Mutating a minibinder against a rosid UDP-glycosyltransferase domain

The target is a UDP-glycosyltransferase domain-containing protein from rosids, and the sequence used may be just one domain of it. Its site comprises a leucine-rich helix, a largely hydrophobic strand near the C-terminus and the neighbouring loops.

Target sequence: MQFFFMSKGHIIPILNLARLLLHRGMAATMFTTTGNRPFIAESLADTSVCIIDIPFPQNAPEIPPGVESTNLLPSMSLFFPFCKATKQMQPMVEEKLQVLVQVRPVSFMVSDGFLWWTLESATKFGLPRLVLLA

Starting minibinder, 76 residues: PPPVAAERYPADSDGINLDDLDFDDDDDADVALALDDDDGGVATVKAAAMKDGYLYLLLRNSDGTRSVLRIRVRDQ

A model of the two together, with the target as the first chain:
Amino acid sequence: MQFFFMSKGHIIPILNLARLLLHRGMAATMFTTTGNRPFIAESLADTSVCIIDIPFPQNAPEIPPGVESTNLLPSMSLFFPFCKATKQMQPMVEEKLQVLVQVRPVSFMVSDGFLWWTLESATKFGLPRLVLLA
Amino acid sequence: PPPVAAERYPADSDGINLDDLDFDDDDDADVALALDDDDGGVATVKAAAMKDGYLYLLLRNSDGTRSVLRIRVRDQ
Repeated sequence: MQFFFMSKGHIIPILNLARLLLHRGMAATMFTTTGNRPFIAESLADTSVCIIDIPFPQNAPEIPPGVESTNLLPSMSLFFPFCKATKQMQPMVEEKLQVLVQVRPVSFMVSDGFLWWTLESATKFGLPRLVLLA
Repeated sequence: PPPVAAERYPADSDGINLDDLDFDDDDDADVALALDDDDGGVATVKAAAMKDGYLYLLLRNSDGTRSVLRIRVRDQ
């Protein structure tokens, strides 16, 4: 089972889902960014969730340095530029996912809907994708 | 044909006996989800259960009815 997200506002719902699934004996892996990792690691410190961090896109000139979640954007006019920039992460996410599926079973993906490209990744790996909406 | 990895059913479906699933009354994820290839739309997760290699998510649909999302759990 995999979790992938880019919005700090969605963290609490996704953690609640992760805890529910862990209670039922499912393993979980959380993909995040280098800048978000400290917050994610603190939030999951009492769990066995594996955390994989991916560098936030290096070529995102409209996005202020250190802004790696949508709730930190200085203007919502940057929302679509932010989402478009995250597609640059897709090759490394798929590289890490390829390694992960060789060492543990992966049953499905949960992703923010704003990260449309994760559907392409899920399809390549034969995984159903659940879209987190709120 | 290979079995569907994830599939959503109405809670009163003939193929699903909810009484056999050990949903916890204390569950409360309150997470809004959708499945990409599903006409059922957005629903909130109310509980989870595991049985016979499947994960079952109990969902409340937007119209107040219930459905179950069944996901095949891959073993080693």

All structures and binding effects described here came from computation rather than experiment. Each variant was made from, and compared with, the best design so far, called the incumbent. Mutations always refer to the binder.

In the starting model, the binder's second strand paired through its backbone with the target's strand from Arg129 to Ala134. Binder Leu35, Leu55, Leu69 and Ile71 covered a greasy patch formed by target Leu21, Met26, Phe108 and Leu130, while binder Asp27 and Asp36 formed salt bridges with target Arg24 and Arg129, respectively.

The first variant, Ala29→Val/Ala48→Val, left predicted binding about the same, so the starting design stayed. Loop residue 29 moved from target Asn16 to Leu20, and Val48, on the third strand, kept alanine's contact with Leu20 and backbone hydrogen bond to Arg24. Binder Asp27 lost its salt bridge, with no evident net cost.

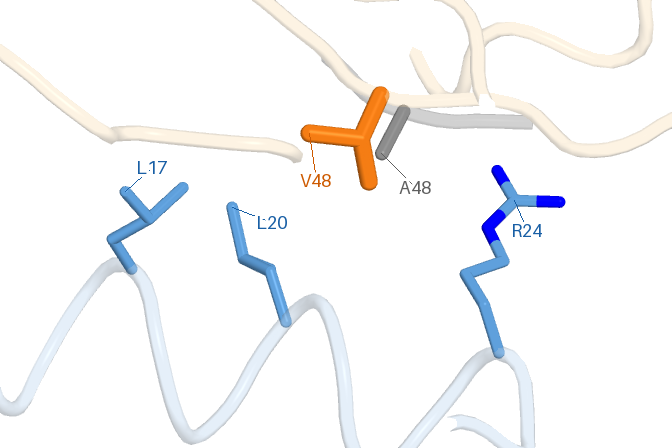
Ala48→Val beside target Leu17, Leu20 and Arg24, with the old side chain gray, the new one orange and target residues blue. These views use one predicted model apiece and draw its polar contacts as dashes; the description keeps to bonds found in a majority of the models.

Lys46→Thr/Met50→Phe was predicted to bind more weakly and was dropped. Neither residue at 46 touched the target steadily, and Phe50 met Arg24 and Met26 as methionine had. However, the binder shifted and its Asp27 left target Leu20 and Arg24. A rigid ring may have fitted less easily than a flexible chain.

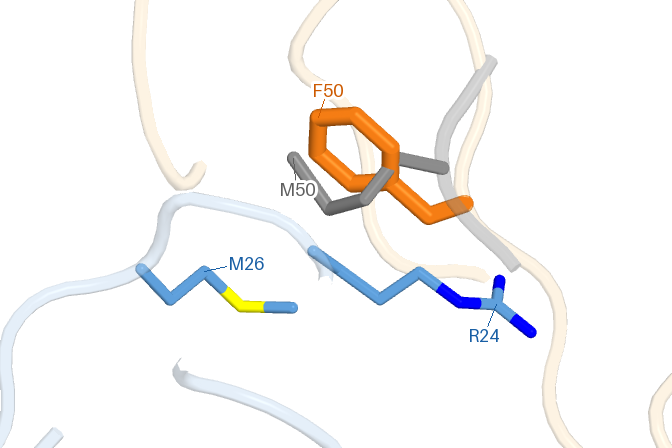
Met50→Phe with target Arg24 and Met26.

With Asp22→Trp/Asp36→Trp, predicted affinity was lower. Trp22 traded a backbone hydrogen bond to target Arg24 for packing against Leu20 and Arg24. Asp36 had rested on target Leu119 and held Arg129 through both backbone and side chain, whereas Trp36 only grazed Arg129 and Val131. The added bulk apparently did not repay the lost polar bonds.

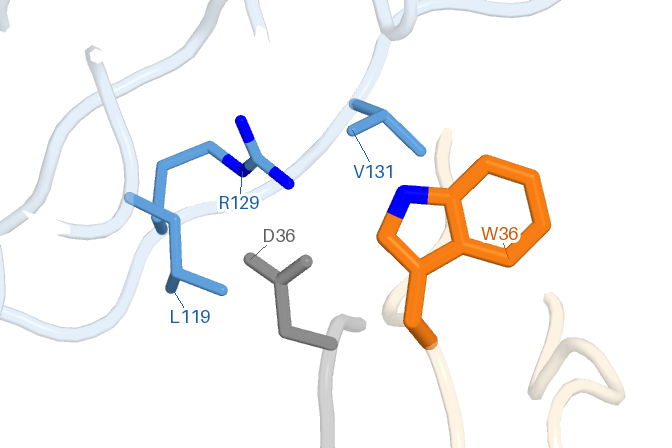
Asp36→Trp with target Leu119, Arg129 and Val131.

Leu35→Gln/Ile71→Ala was predicted to impair binding severely. Gln35 still lay against target Leu130, but brought a polar amide to a hydrophobic surface. On the fifth strand, Ala71 no longer reached target Phe108. Either change could have weakened the nonpolar centre of the interface.

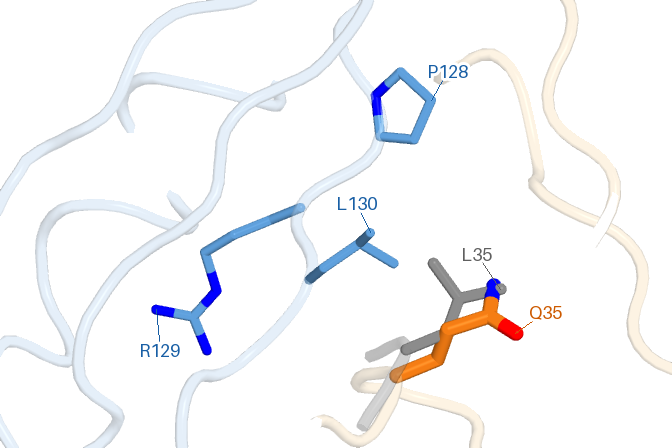
Leu35→Gln with target Pro128, Arg129 and Leu130.

Predicted binding was far weaker for Val31→Ala/Leu55→Arg/Leu69→Phe/Ile71→Phe. The model could not place this binder reliably, so its contacts are unknown. Val31 had touched target Pro13 and Leu17, and the other original residues had covered the greasy patch. Burying a charge at 55 or crowding in rings could be responsible.

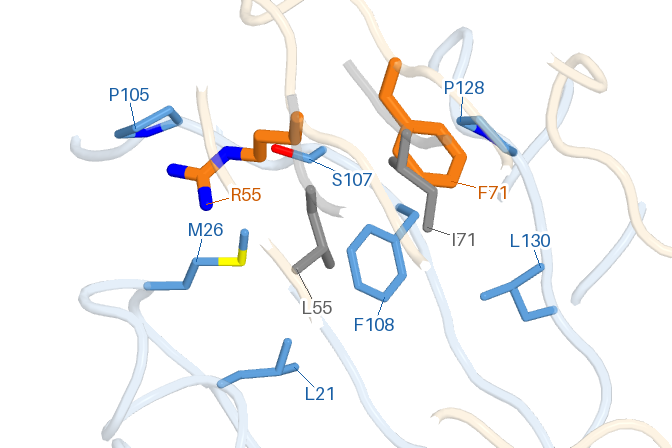
Leu55→Arg and Ile71→Phe near target Leu21, Met26, Phe108 and Leu130.

Asp36→Leu/Ala48→Trp made no clear difference to predicted affinity, and the starting design remained the incumbent. Leu36 gave up the bonds to target Arg129 and settled on Val131, while Trp48 spread across Leu20, Leu21 and Arg24. Binder Asp24 replaced Asp27 as the salt-bridge partner of target Arg24. Gains and losses may have cancelled.

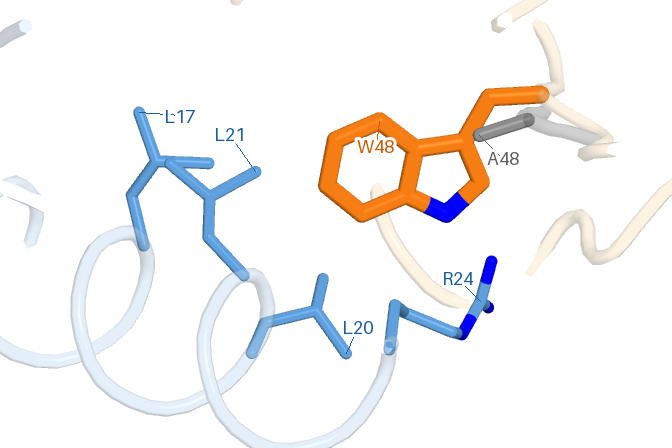
Ala48→Trp with target Leu17, Leu20, Leu21 and Arg24, the old binder superimposed on the new pose.

Ala34→Arg/Leu55→Phe was predicted to bind more tightly and became the incumbent. Arg34 kept the backbone pairing with target Val131 and added side-chain packing there, despite bringing its positive charge near Arg129. Phe55, on the fourth strand, met the same Leu21, Met26 and Phe108 as leucine, perhaps filling the space more fully. Their separate contributions are unknown.

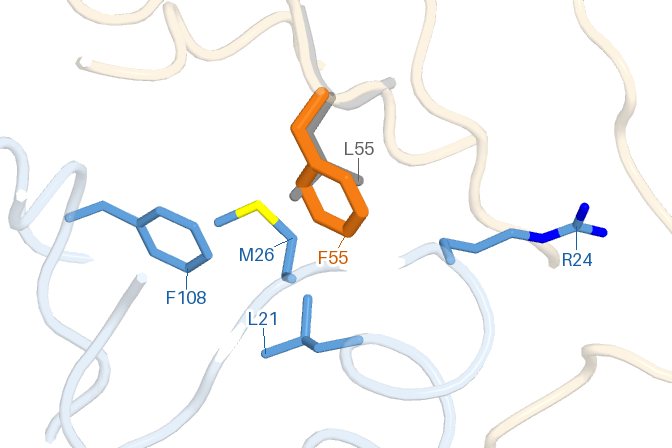
Leu55→Phe with target Leu21, Arg24, Met26 and Phe108.

For Arg72→His/Gln76→Tyr, predicted binding was essentially unchanged, and the incumbent stood. Residue 72 only brushed target Ser107 before and after, and the terminal residue lost a faint contact with Pro105. Such peripheral side chains probably had little to lose.

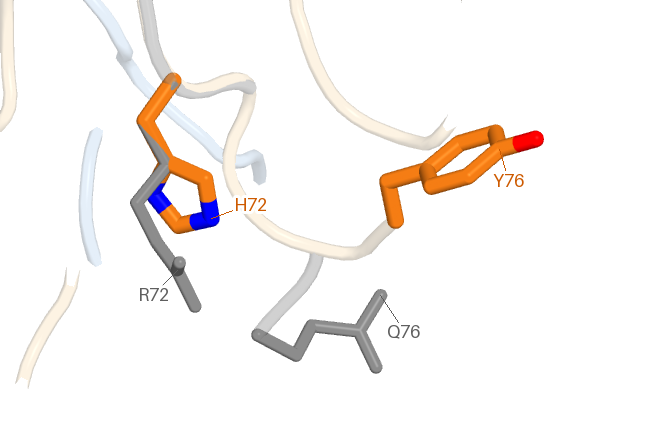
Gln76→Tyr and Arg72→His, with the old binder superimposed on the new pose and no target residue near enough to draw.

Ala5→Gly/Arg34→Tyr/Ile71→Val/Arg74→Val also matched the incumbent in predicted affinity and was not kept. Gly5 largely left target Pro128, while Tyr34 removed the like-charge pairing and lay on Val131 and Leu133. Val71 still reached Phe108, unlike the earlier alanine. Val74 lost a hydrogen bond to Gly126 but packed along Pro105, Val106 and Ser107.

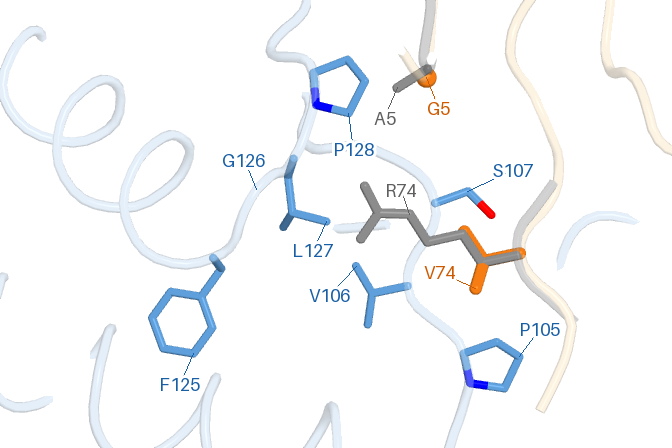
Arg74→Val and Ala5→Gly near target Pro105, Val106, Ser107 and Pro128.

Asp30→Glu/Arg34→Tyr/Asp36→Gly/Ala48→Lys was predicted to destabilize the complex greatly. Residue 30 stayed marginal, and Tyr34, tolerated in the preceding variant, kept its backbone pairing. Gly36 lost its hold on target Arg129, and Lys48 left Leu20 and brought a positive charge toward Arg24. These last changes were the likelier causes.

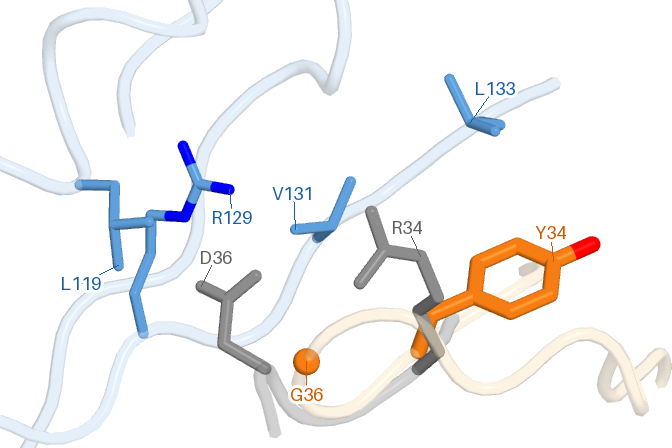
Arg34→Tyr and Asp36→Gly with target Leu119, Arg129, Val131 and Leu133.

Predicted affinity was much lower with Asp27→Glu/Ala48→Arg. Glu27 kept its charge but lost the salt bridge to target Arg24. Arg48 gave up alanine's packing and hydrogen bond and sat close to that same arginine. Since earlier variants had lost the Asp27 bridge without a net penalty, repulsion at 48 seemed the stronger explanation.

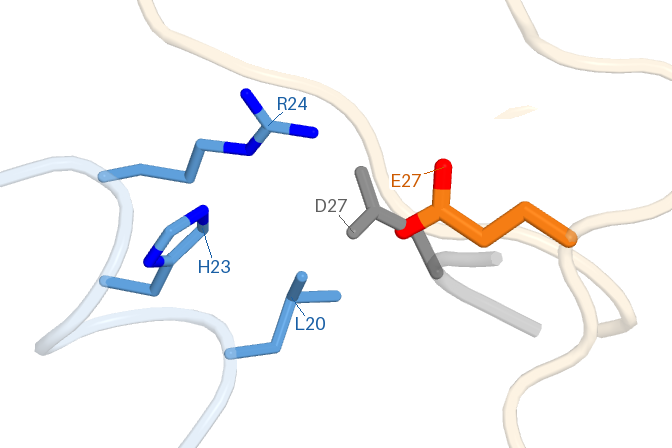
Asp27→Glu with target Leu20, His23 and Arg24.

Asp24→Glu/Asp30→Glu neither improved nor impaired predicted binding appreciably, so the incumbent held. The longer Glu24 reached target Arg24 to form a salt bridge, while residue 30 swapped a faint contact with Ala134 for one with Pro13. Ion pairs on flexible loops often add little, because water competes for the charges.

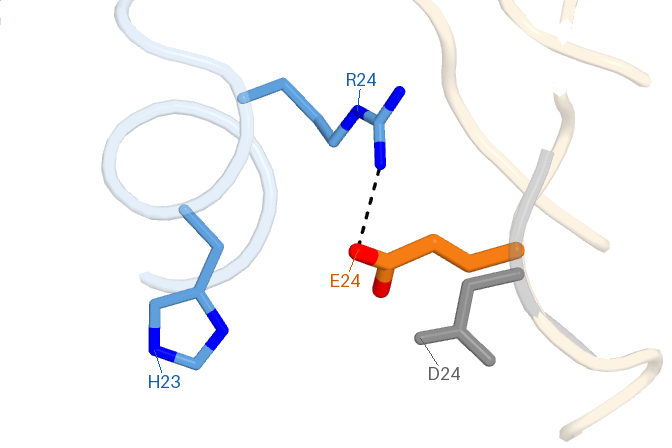
Binder Asp24→Glu with target His23 and Arg24.

Asp24→Ala/Asp27→Met/Ala32→Leu/Asp36→Met was predicted to bind more weakly. Ala24 hardly touched the target, and Leu32 packed on Leu133 but lost the backbone bond to Ala134. Met27 retained its contact with Leu20 and Met36 its backbone bond to Arg129, but neither could form a salt bridge. Stripping acids from around both target arginines plausibly contributed.

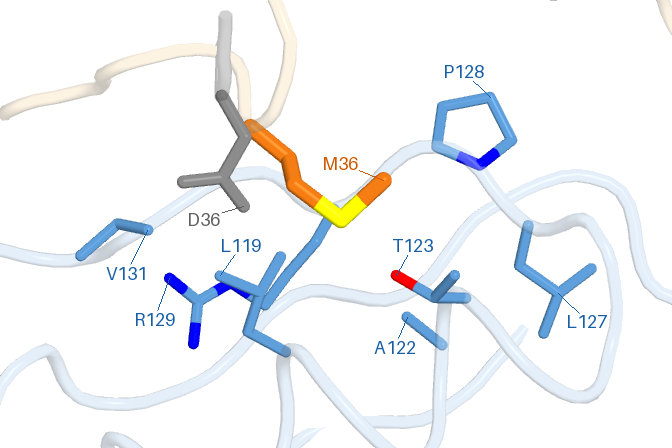
Asp36→Met near target Leu119, Arg129 and Val131.

Ala29→Val/Ala32→Lys/Leu33→Ile/Leu57→Phe was predicted to improve binding, and it took over as incumbent with Arg34 and Phe55 retained. Val29 exchanged a backbone hydrogen bond to target Asn16 for packing on Leu20. Lys32 lay along Leu133, and residue 33 remained in light contact. Leu57 had scarcely reached target Leu130, but Phe57 packed against Leu17, Leu21, Phe108 and Leu130. Filling this hollow was a plausible source of the gain, although no variant tested it alone.

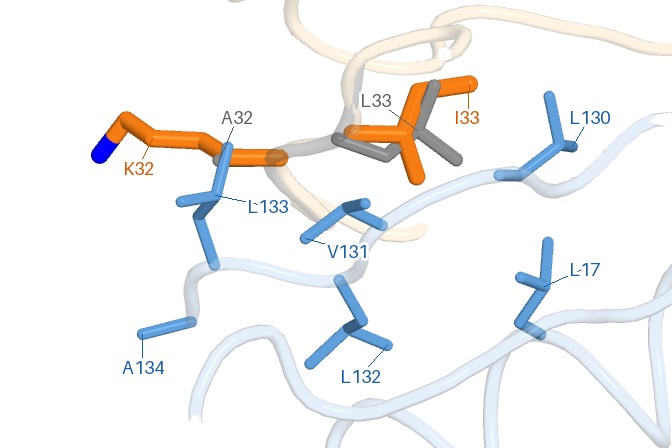
Ala32→Lys and Leu33→Ile with target Leu17 and the strand from Leu130 to Ala134.

Asp14→Thr/Val42→Pro gave about the same predicted affinity and was not carried forward. Residue 14 had no lasting contact in either form, and proline offered target Leu133 a small nonpolar surface much as valine had.

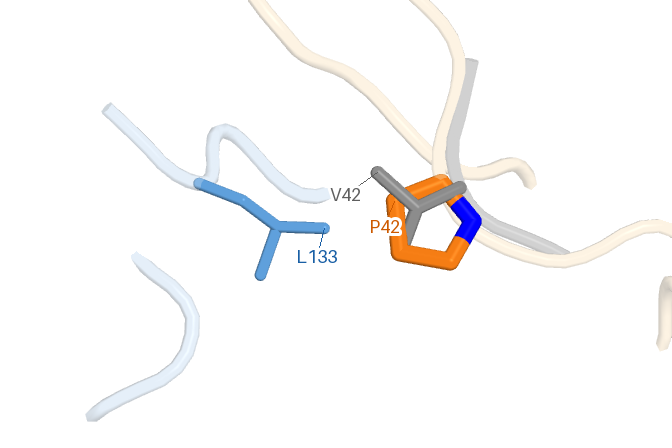
Val42→Pro with target Leu133.

Predicted binding was weaker with Ala6→Ser/Leu69→Val. Ser6, on the first strand, still touched target Pro128, but the shorter Val69 lost Leu130. Binder Ile33 gained contact with that leucine, apparently without making up the difference.

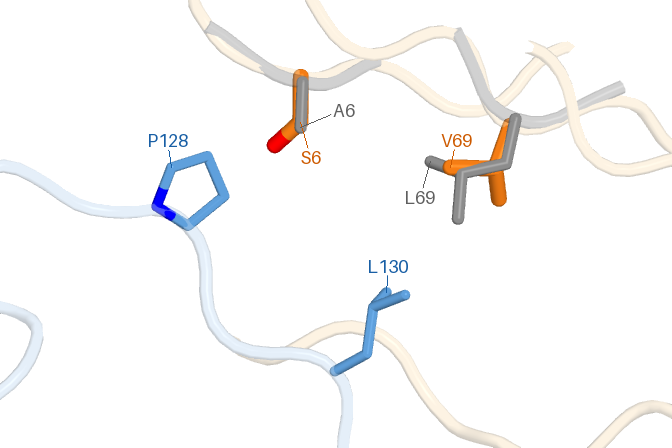
Ala6→Ser and Leu69→Val with target Pro128 and Leu130.

Ala48→Asp/Phe57→Ile was predicted to destabilize the complex. Asp48 formed a salt bridge with target Arg24, but binder Asp24 and Asp27 lost theirs. Ile57 withdrew from the hollow and merely skimmed target Leu130, a result consistent with the ring having mattered.

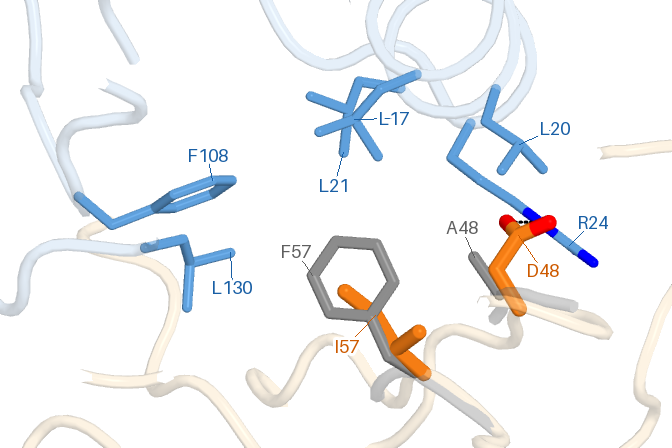
Ala48→Asp and Phe57→Ile with target Leu17, Leu20, Leu21, Arg24, Phe108 and Leu130.

Asp22→Glu/Val29→Phe/Leu35→Phe/Phe57→Tyr had lower predicted affinity. Glu22 gained a backbone hydrogen bond to target Arg24, and Phe29 spread over Asn16, Leu17 and Leu20, while binder Asp27 lost its contacts. Phe35 moved off target Leu130 onto Pro128. Tyr57 kept phenylalanine's partners but brought a hydroxyl among them, which may have been costly to bury.

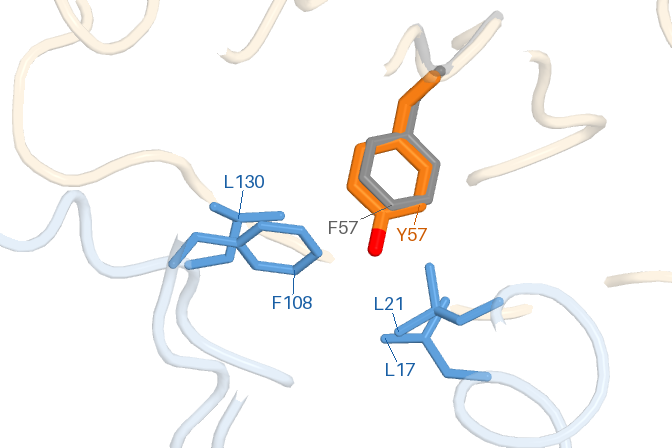
Phe57→Tyr with target Leu17, Leu21, Phe108 and Leu130.

The best design overall therefore carried Ala29→Val/Ala32→Lys/Leu33→Ile/Ala34→Arg/Leu55→Phe/Leu57→Phe. It was predicted to bind more tightly than the starting design, with a confidently modelled interface.

Final sequence: PPPVAAERYPADSDGINLDDLDFDDDDDVDVKIRLDDDDGGVATVKAAAMKDGYFYFLLRNSDGTRSVLRIRVRDQ

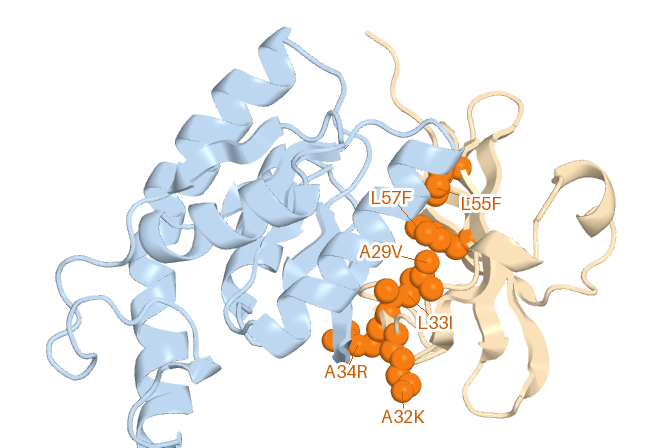
The final complex, with the target pale blue, the binder pale orange and the side chains that differ from the start as orange spheres.

For this target, the predictions favor a well-filled hydrophobic centre beside a paired strand. They support phenylalanine at binder positions 55 and 57, leucine at 35 and 69 against target Leu130, and isoleucine or valine at 71 against Phe108. Binder residues 32, 34 and 36 supply the backbone pairing, with room for long side chains at 32 and 34. At the rim, the predictions favor aspartate at 36 for target Arg129, some acidic loop residue near target Arg24, and a nonpolar residue at 48. They disfavor positive charge at 48, polar groups in the greasy patch and side chains too short to reach it. Because every variant combined mutations, each of these preferences remains an inference.